Student: The target is a phage tail assembly chaperone-like domain-containing protein from Pseudomonas: MTEIILFSPSTCGAYLPDVHELDIPDDVVPVFLRNWEALLNELATTPKKIGAGPDGQPILVEPPPFDRATLQSIGLEWRNAQLASTDTLVARHRDELEGSGLTTLTAVQYSDLQMYRQQLRQWPQREEFPSIQYRPQLPDWLSERT

The starting binder is an antibody Fv: VH: QVQLQESGPGLVKPSETLSLTCTVSGFSVSNYFLHWVRQAPGKGLEWLGVIYPSGYALYNTPFTSRLTISVDTSKNQFSLKLSSVTAADTAVYYCARSKILALDHWGQGTLVTVSS VL: EIVLTQSPDFQSVTPKEKVTITCRASQSVYIFLHWYQQKPDQSPKLLIKHATKLESGIPSRFSGSGSGTDFTLTINSLEAEDAATYYCQQSLDSRSTFGQGTKLEIK

Predicted structure:
């Protein structure tokens, strides 16, 4: 019994013939325990998941892509982080204008920053949202300051 | 009530293709492994092949060049085609399903005679 | 290919007697051995699954034993209706196979 496990392609689960009789799915196939253990050892070192091949045998597959709601949440978190990280630049520029008038950002750089922030505020409403490749682009001078 | 029923022509000419359909009720063909088994008159049972819910089919070795098993989920049916038949292919043909590897339900069987 | 060899091929039996049919596999099939009954002009009927498990609706006079390569179907106190041909089948390999059959007749 310990040499064979039963694998279900529909649940992607492993079952023991003696222990799970009432709960064993109808579609199980026999798998040698050594092969199953080898698959589990490989699984421990990858982000892959256990799936079913066309012959019903267990294989490793890429995890499913994130659903749209999850991608939207990630996109919103990124957008909010970008606005938060640039808030201090805006506040500093305004303080410098009221003080000595000598500013760290040029007028052109500040204008670019405000344009970027406007694109960020509008990003969730764009048709391309939440695609990473279409995110508003950071001004070149800002990425260079890191 | 799980039921399987074979249908198709009872007489096929040599060299032609034997074609059978199994119509099932009480379960979905998409949820089970589905088998064809035949029995020549006065002989034992001969396993022909299986089709998986994925559409993958596996055949008994002597039949790999002549046998096709397919499934039609919209009609809840699966089928067998055996090409280039001879008198040796005269048999009762059974469809069956497996549940946890055992063939728990069988059709009534249909006799197919290969003769000029 | 896993070959299943049944013994005997034929047996004439008396009602109420104990009958034993054997099935030997050419290699281990573990517990993935099943028994079927086929009465004349009928389709096969599953009796025993997974070597020892009685299928629902099958009389308790039928029992299965064994694992690996040697399997036995036993009929305790044979009934006249048990006259049939009995087949073993392995499902360890995806290409399943049947034994050649054992025919029981009533004396």
């Amino acid at each position: 019994m310990t040499e064979i496990i039963l694998f279900s392609p529909s649940t992607c689960g492993a079952y023991l013939p003696d222990v799970h009789e009432l709960d064993i799915p109808d579609d199980v196939v026999p798998v040698f325990l050594r092969n199953w253990e080898a698959l589990l050892n490989e699984l421990a070192t990858t982000p892959k998941k256990i799936g079913a091949g066309p012959d019903g045998q267990p294989i490793l597959v890429e995890p499913p892509p994130f659903d749209r709601a999850t991608l939207q949440s990630i996109g919103l978190e990124w957008r909010n982080a970008q606005l938060a990280s640039t808030d201090t630049l805006v506040a500093r520029h305004r303080d410098e204008l009221e003080g000595s008038g000598l500013t760290t950002l040029t007028a052109v750089q500040y204008s670019d920053l405000q344009m970027y922030r406007q694109q960020l505020r509008q990003w969730p409403q764009r048709e391309e949202f939440p695609s990473i490749q279409y995110r508003p682009q950071l001004p070149d001078w800002l990425s260079e300051r890191t | 009530q799980v039921q399987l029923q074979e249908s198709g022509p009872g007489l096929v000419k040599p060299s032609e293709t034997l074609s059978l359909t199994c119509t099932v009720s009480g379960f979905s063909v998409s949820n089970y492994f589905l088998h064809w088994v035949r029995q020549a008159p006065g002989k034992g049972l001969e396993w022909l092949g299986v089709i998986y819910p994925s559409g993958y089919a596996l055949y008994n070795t002597p039949f790999t060049s002549r046998l096709t098993i397919s499934v039609d989920t919209s009609k809840n049916q699966f089928s067998l085609k055996l090409s280039s038949v001879t008198a040796a292919d005269t048999a009762v043909y059974y469809c069956a399903r497996s549940k946890i590897l055992a063939l728990d339900h069988w059709g009534q069987g249909t006799l197919v005679t290969v003769s000029s | 290919e896993i070959v299943l060899t049944q013994s005997p091929d034929f047996q004439s039996v008396t009602p109420k007697e104990k009958v034993t049919i054997t099935c030997r596999a050419s290699q281990s099939v573990y517990i993935f051995l099943h028994w079927y009954q086929q009465k004349p002009d009928q389709s096969p009927k599953l009796l025993i699954k997974h070597a020892t498990k009685l299928e629902s609706g099958i009389p308790s006079r039928f029992s299965g034993s064994g694992s690996g390569t040697d399997f036995t179907l036993t009929i305790n106190s044979l009934e006249a209706e048990d006259a049939a041909t009995y087949y073993c089948q392995q499902s360890l390999d995806s290409r399943s196979t049947f034994g050649q059959g054992t025919k029981l007749e009533i004396k």

Where do they meet?

Tutor: Every structure and effect here comes from prediction, with no binding measured. Numbering runs sequentially along each chain, and binder residues are marked VH or VL.

The site combines strands and loops. The target's strands offer hydrophobic Ile4, Leu6, Val29, Pro30 and Phe32, while its loops carry acidic Glu3, Glu21, Asp26, Asp27 and Asp55. VL CDR1 lies against target Ile4 and Leu6, VH CDR1 and CDR3 meet the loop around target Asp26, and VH CDR2 covers target Pro54 and Asp55.

Student: After VH p.Tyr52His, does binding go down?

Tutor: Yes, predicted binding falls sharply. In CDR2, VH Tyr52 rests against target Asp55 and Gly56. Histidine is smaller and more polar, so it may cover this loop poorly, but the mutant has no reliable pose from which to read new contacts. Tyrosine stays.

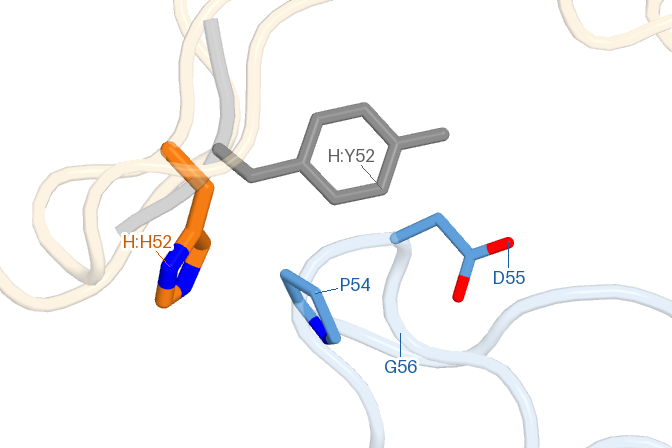
VH p.Tyr52His is overlaid on the parent's pose, with the old side chain gray, the new one orange, and target Pro54, Asp55 and Gly56 blue. Each close-up shows one of several predicted models, with close polar atoms joined by dashes; the text goes by what most predictions agree on, which may be fewer bonds.

Student: VL p.Lys53Asn would impair recognition of the target. True?

Tutor: True, recognition is predicted to suffer. VL Lys53, in CDR2, forms a salt bridge with target Glu21. A short, neutral asparagine cannot supply that charge pairing, which is a plausible cause, although the mutant cannot be placed on the target with confidence. Lysine stays.

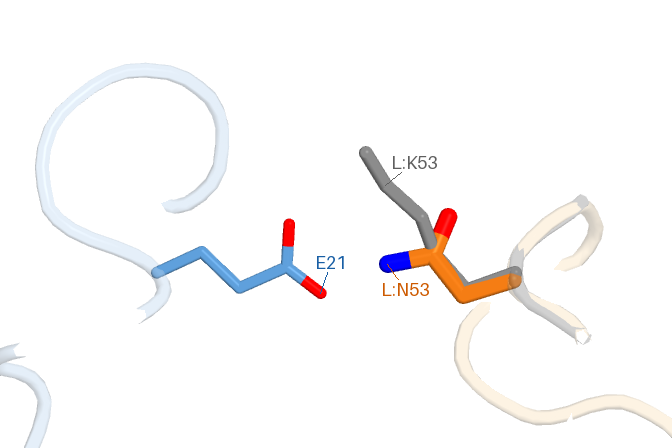
VL p.Lys53Asn is overlaid on the parent's pose beside target Glu21.

Student: Will VH p.Phe33His let the binder engage more strongly?

Tutor: Yes, more strongly, by prediction. VH Phe33, in CDR1, leans on target Asp27 and Val29. Histidine gives up the valine contact, stays against Asp27 and adds a hydrogen bond to its backbone. A ring that can bond to the main chain seems to suit this spot better than a purely hydrophobic one. This mutant becomes the parent sequence.

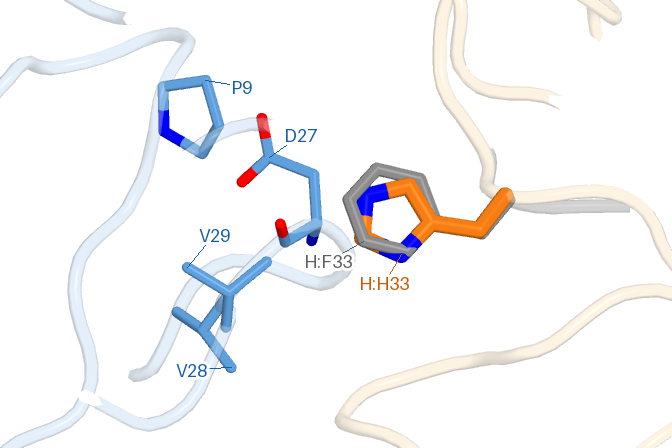
VH p.Phe33His is shown with target Pro9, Asp27, Val28 and Val29.

Student: Relative to that parent sequence, would VH p.Tyr52Phe raise or lower binding?

Tutor: Neither; binding is expected to stay about level. In this background VH Tyr52 lies against target Asp55, and phenylalanine does likewise. The substitution removes only the hydroxyl, which therefore appears to contribute little. The parent sequence is unchanged.

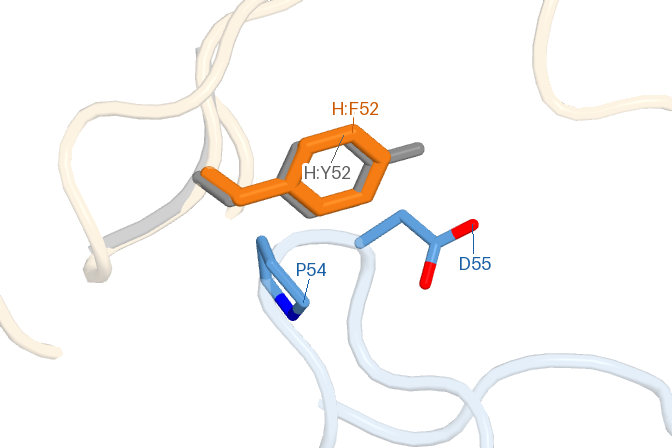
VH p.Tyr52Phe appears beside target Pro54 and Asp55.

Student: Rate VL p.Ile31Trp as positive, negative or null for affinity.

Tutor: Null, as modelled. VL Ile31, in CDR1, touches target Pro17, and the much larger tryptophan reaches target Ile4 as well. The extra contact brings no evident benefit, so covering more surface is not enough in itself. Isoleucine stays.

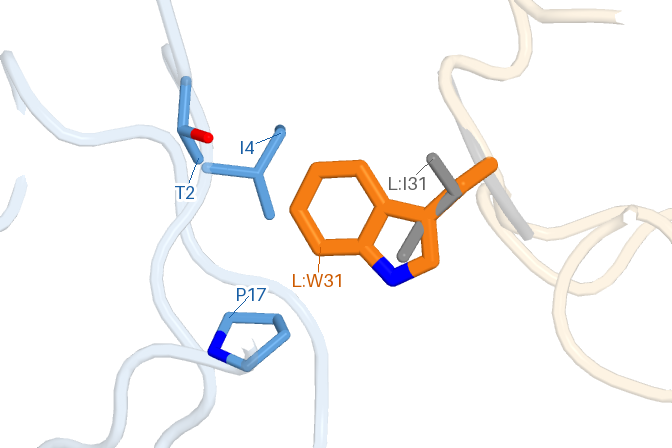
VL p.Ile31Trp is drawn with target Thr2, Ile4 and Pro17.

Student: Does binding drop after VH p.Asn31Thr?

Tutor: No, predicted binding holds level. VH Asn31, in CDR1, only grazes target Asp27, and so does threonine. Exchanging small polar side chains at the rim probably alters little that the target encounters. The substitution is not kept.

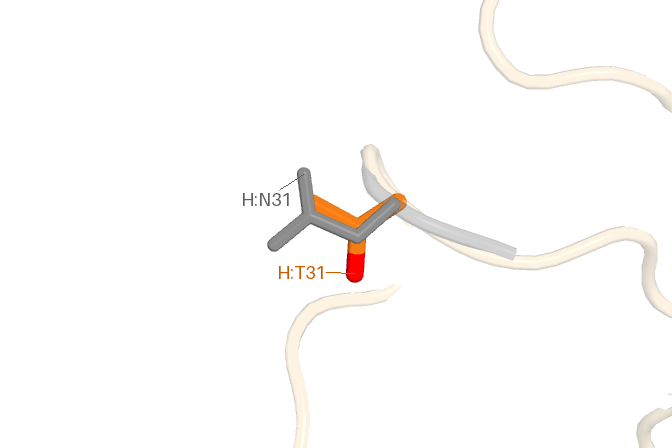
VH p.Asn31Thr is shown with no target residue near enough to draw.

Student: Is it true that VH p.Ile100Leu would impair recognition?

Tutor: True, computed recognition is poorer. VH Ile100, in CDR3, nestles against target Ile24, Asp26 and Val28, and its backbone hydrogen-bonds to the backbone of Asp26. Leucine preserves all of this except the Val28 contact. The side chains are the same size but branch at different carbons, which suggests that shape matters here. Isoleucine stays.

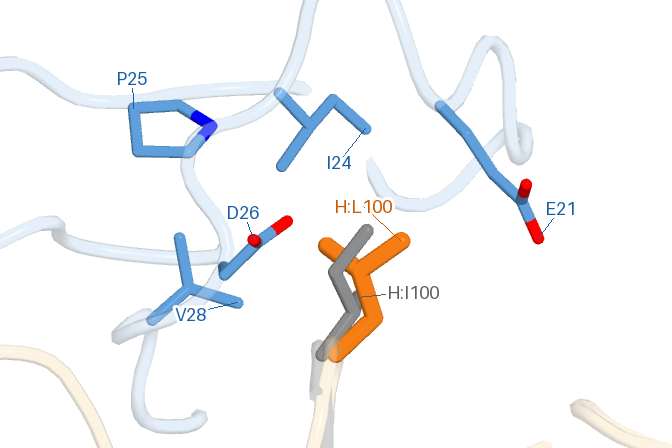
VH p.Ile100Leu sits among target Glu21, Ile24, Pro25, Asp26 and Val28.

Student: Will VH p.Tyr56Asn make the binder hold on more strongly?

Tutor: No, less strongly, according to the prediction. VH Tyr56, in CDR2, spans target Pro54 and Asp55, whereas asparagine reaches only the proline. Aromatic rings often sit well against proline, and a small amide probably covers too little of this loop. Tyrosine is retained.

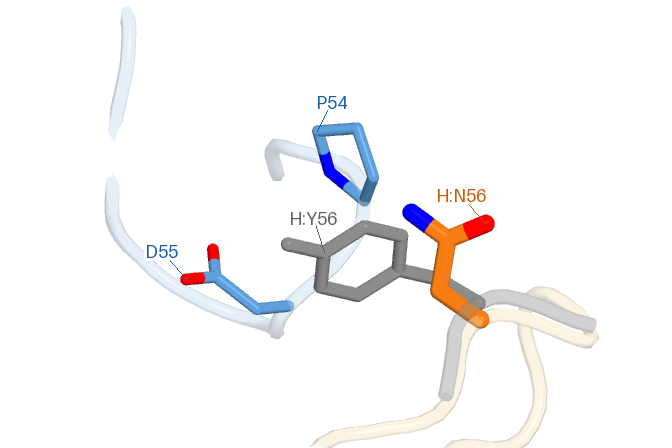
VH p.Tyr56Asn is shown next to target Pro54 and Asp55.

Student: Would VL p.Phe32Ile raise or lower binding against the parent sequence?

Tutor: It is expected to lower it. VL Phe32, in CDR1, contacts target Ile4 and Leu6 on a strand. Isoleucine keeps the first and loses the second. It is still hydrophobic, so the likely shortfall is the reach and breadth of the ring. Phenylalanine stays.

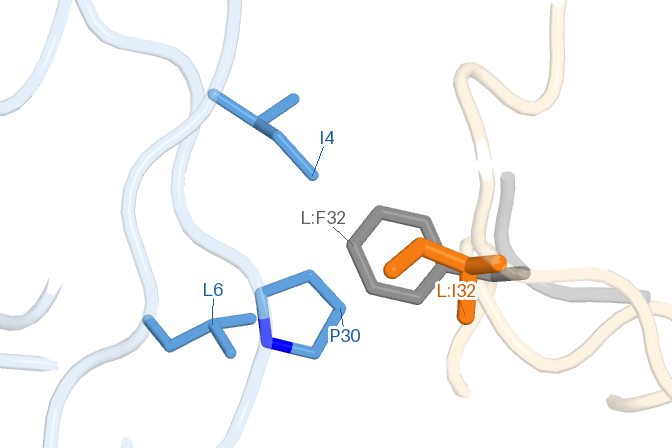
VL p.Phe32Ile appears with target Ile4, Leu6 and Pro30.

Student: Is VL p.Leu92Thr positive, negative or null for affinity?

Tutor: Strongly negative, by prediction. VL Leu92, in CDR3, lies against target Ile4 and Pro30, and threonine loses the proline. A shorter side chain bearing a hydroxyl is probably a poor match for this hydrophobic patch. The parent sequence keeps leucine.

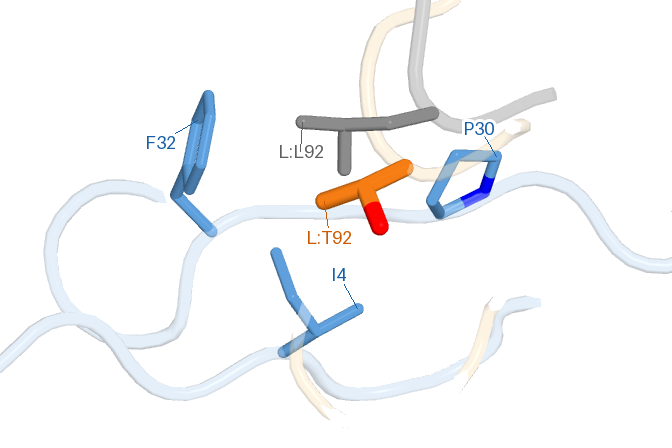
VL p.Leu92Thr is drawn with target Ile4, Pro30 and Phe32.

Student: After VH p.Leu58Thr, does binding go down?

Tutor: No, modelled binding stays about the same. Neither leucine nor threonine at this CDR2 position makes a lasting contact with the target. The same chemical exchange that is costly at VL Leu92 is tolerated here, presumably because there is no packing against the target to lose. It is not carried forward.

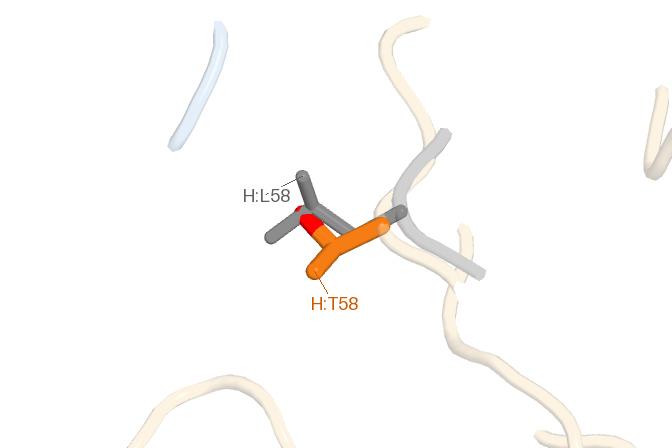
VH p.Leu58Thr is shown without target residues, as none lies close enough.

Student: VH p.Pro53Ile would impair recognition. True?

Tutor: Not true; recognition is predicted to improve. VH Pro53, in CDR2, has no stable contact with the target, while isoleucine reaches target Pro9. Elsewhere, VL Ile31 loses its contact with target Pro17. The new hydrophobic packing may explain the gain, though replacing proline also frees the backbone, and the effects cannot be separated. This mutant, which also carries VH His33, becomes the parent sequence.

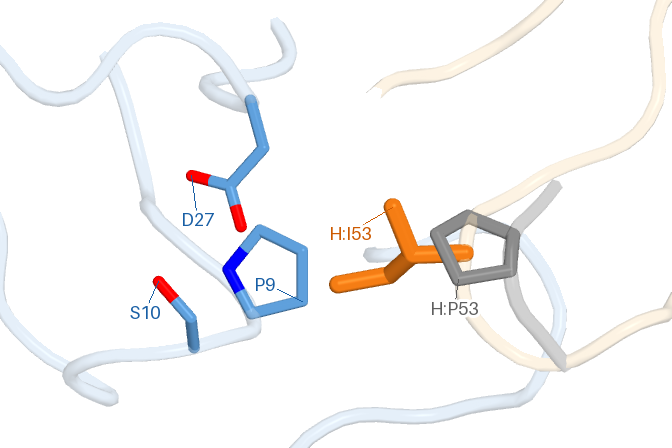
VH p.Pro53Ile appears with target Pro9, Ser10 and Asp27.

Student: Will VL p.Leu92Phe let the binder engage more strongly?

Tutor: No, about as strongly, as computed. Phenylalanine keeps leucine's contacts with target Ile4 and Pro30 and adds target Phe32. Taken with the threonine mutant, this suggests that the position needs enough hydrophobic bulk and that leucine already provides it. Leucine stays.

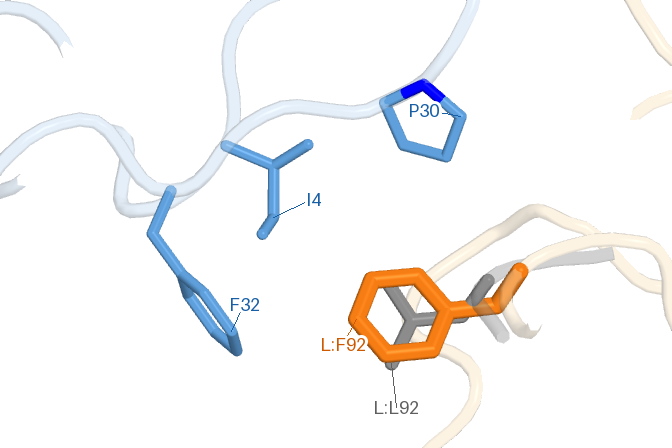
VL p.Leu92Phe is shown beside target Ile4, Pro30 and Phe32.

Student: With VH Ile53 now next door, would VH p.Tyr52Phe raise or lower binding?

Tutor: Neither; predicted binding is again about unchanged. Either ring rests on target Asp55, so the hydroxyl seems dispensable in this background too. The parent sequence keeps tyrosine.

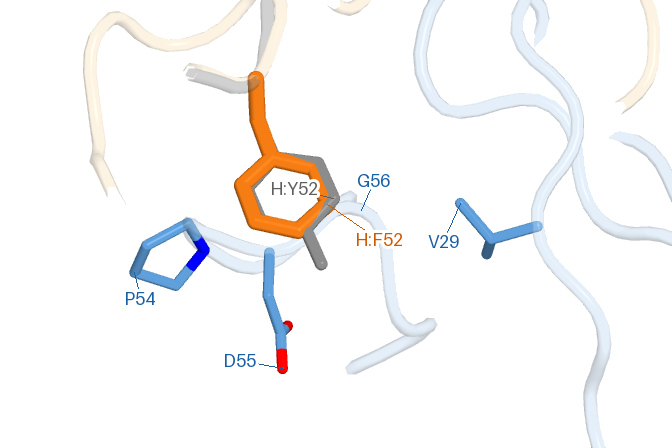
VH p.Tyr52Phe is drawn with target Val29, Pro54, Asp55 and Gly56.

Student: How does VH p.Tyr52Ile rate for affinity: positive, negative or null?

Tutor: Negative, with a large predicted loss. Isoleucine still touches target Asp55, and the neighbouring VH Ile53 even gains contacts with target Ser10 and Asp27, so the contacts do not explain the result. Since phenylalanine is tolerated while histidine and isoleucine are not, the position appears to need a six-membered aromatic ring. Tyrosine stays.

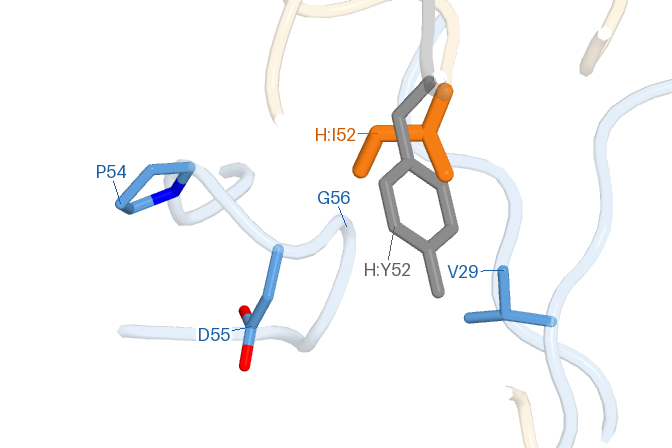
VH p.Tyr52Ile appears with target Val29, Pro54, Asp55 and Gly56.

Student: Does binding go down after VH p.Ser98Gln?

Tutor: No, it is predicted to go up instead. VH Ser98, in CDR3, just brushes target Asp26, and glutamine lightly touches target Val28 as well. The longer side chain may fill space beside that loop or help support CDR3, but such faint contacts do not settle the reason. The substitution is kept.

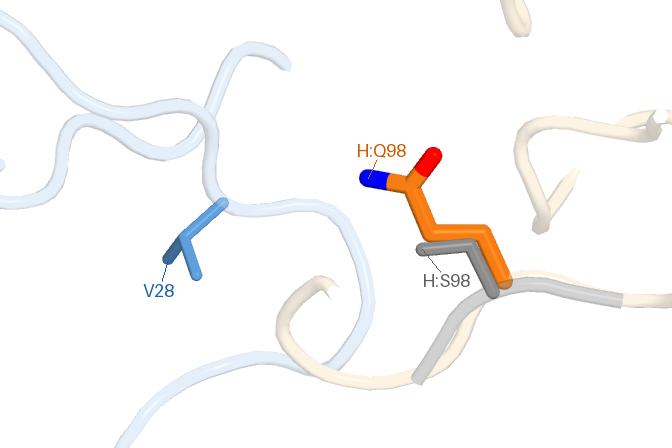
VH p.Ser98Gln is shown near target Val28.

Student: Which design comes out best overall?

Tutor: The one combining VH p.Phe33His, p.Pro53Ile and p.Ser98Gln, with VL unchanged. It is predicted to bind far better than the start, and its interface is modelled with confidence.

Its sequence is: VH: QVQLQESGPGLVKPSETLSLTCTVSGFSVSNYHLHWVRQAPGKGLEWLGVIYISGYALYNTPFTSRLTISVDTSKNQFSLKLSSVTAADTAVYYCARQKILALDHWGQGTLVTVSS VL: EIVLTQSPDFQSVTPKEKVTITCRASQSVYIFLHWYQQKPDQSPKLLIKHATKLESGIPSRFSGSGSGTDFTLTINSLEAEDAATYYCQQSLDSRSTFGQGTKLEIK

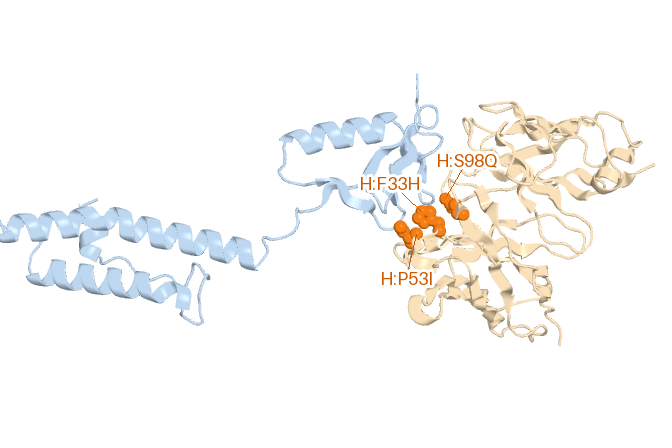
The whole final complex shows the target in pale blue and the binder in pale orange, with side chains that differ from the start as orange spheres.

Student: What does this target want from a binder?

Tutor: Along the target loop from Ile24 to Val28, the predictions favor hydrogen bonds combined with a close fit. VH His33 bonds to the backbone of target Asp27, while VH Tyr32, never varied here, and the backbone of VH Ile100 bond to target Asp26. Glutamine is preferred to serine at VH 98, and isoleucine to leucine at VH 100, although that isoleucine's contact with target Val28 is absent from the final model.

Around target Pro54 and Asp55, they favor aromatic cover, with tyrosine or phenylalanine at VH 52 and tyrosine at VH 56, plus isoleucine at VH 53 reaching target Pro9. On the target's hydrophobic strands, they favor phenylalanine at VL 32 and leucine or phenylalanine at VL 92. Opposite target Glu21, they favor the positive charge of VL Lys53.

The substitutions to avoid, on these predictions, are those that shrink the rings at VH 52, VH 56 or VL 32 to smaller side chains, put a small polar residue at VL 92, or remove that salt bridge. Little gain is expected from extra bulk at VL 31 or VL 92, or from threonine at VH 31 or VH 58.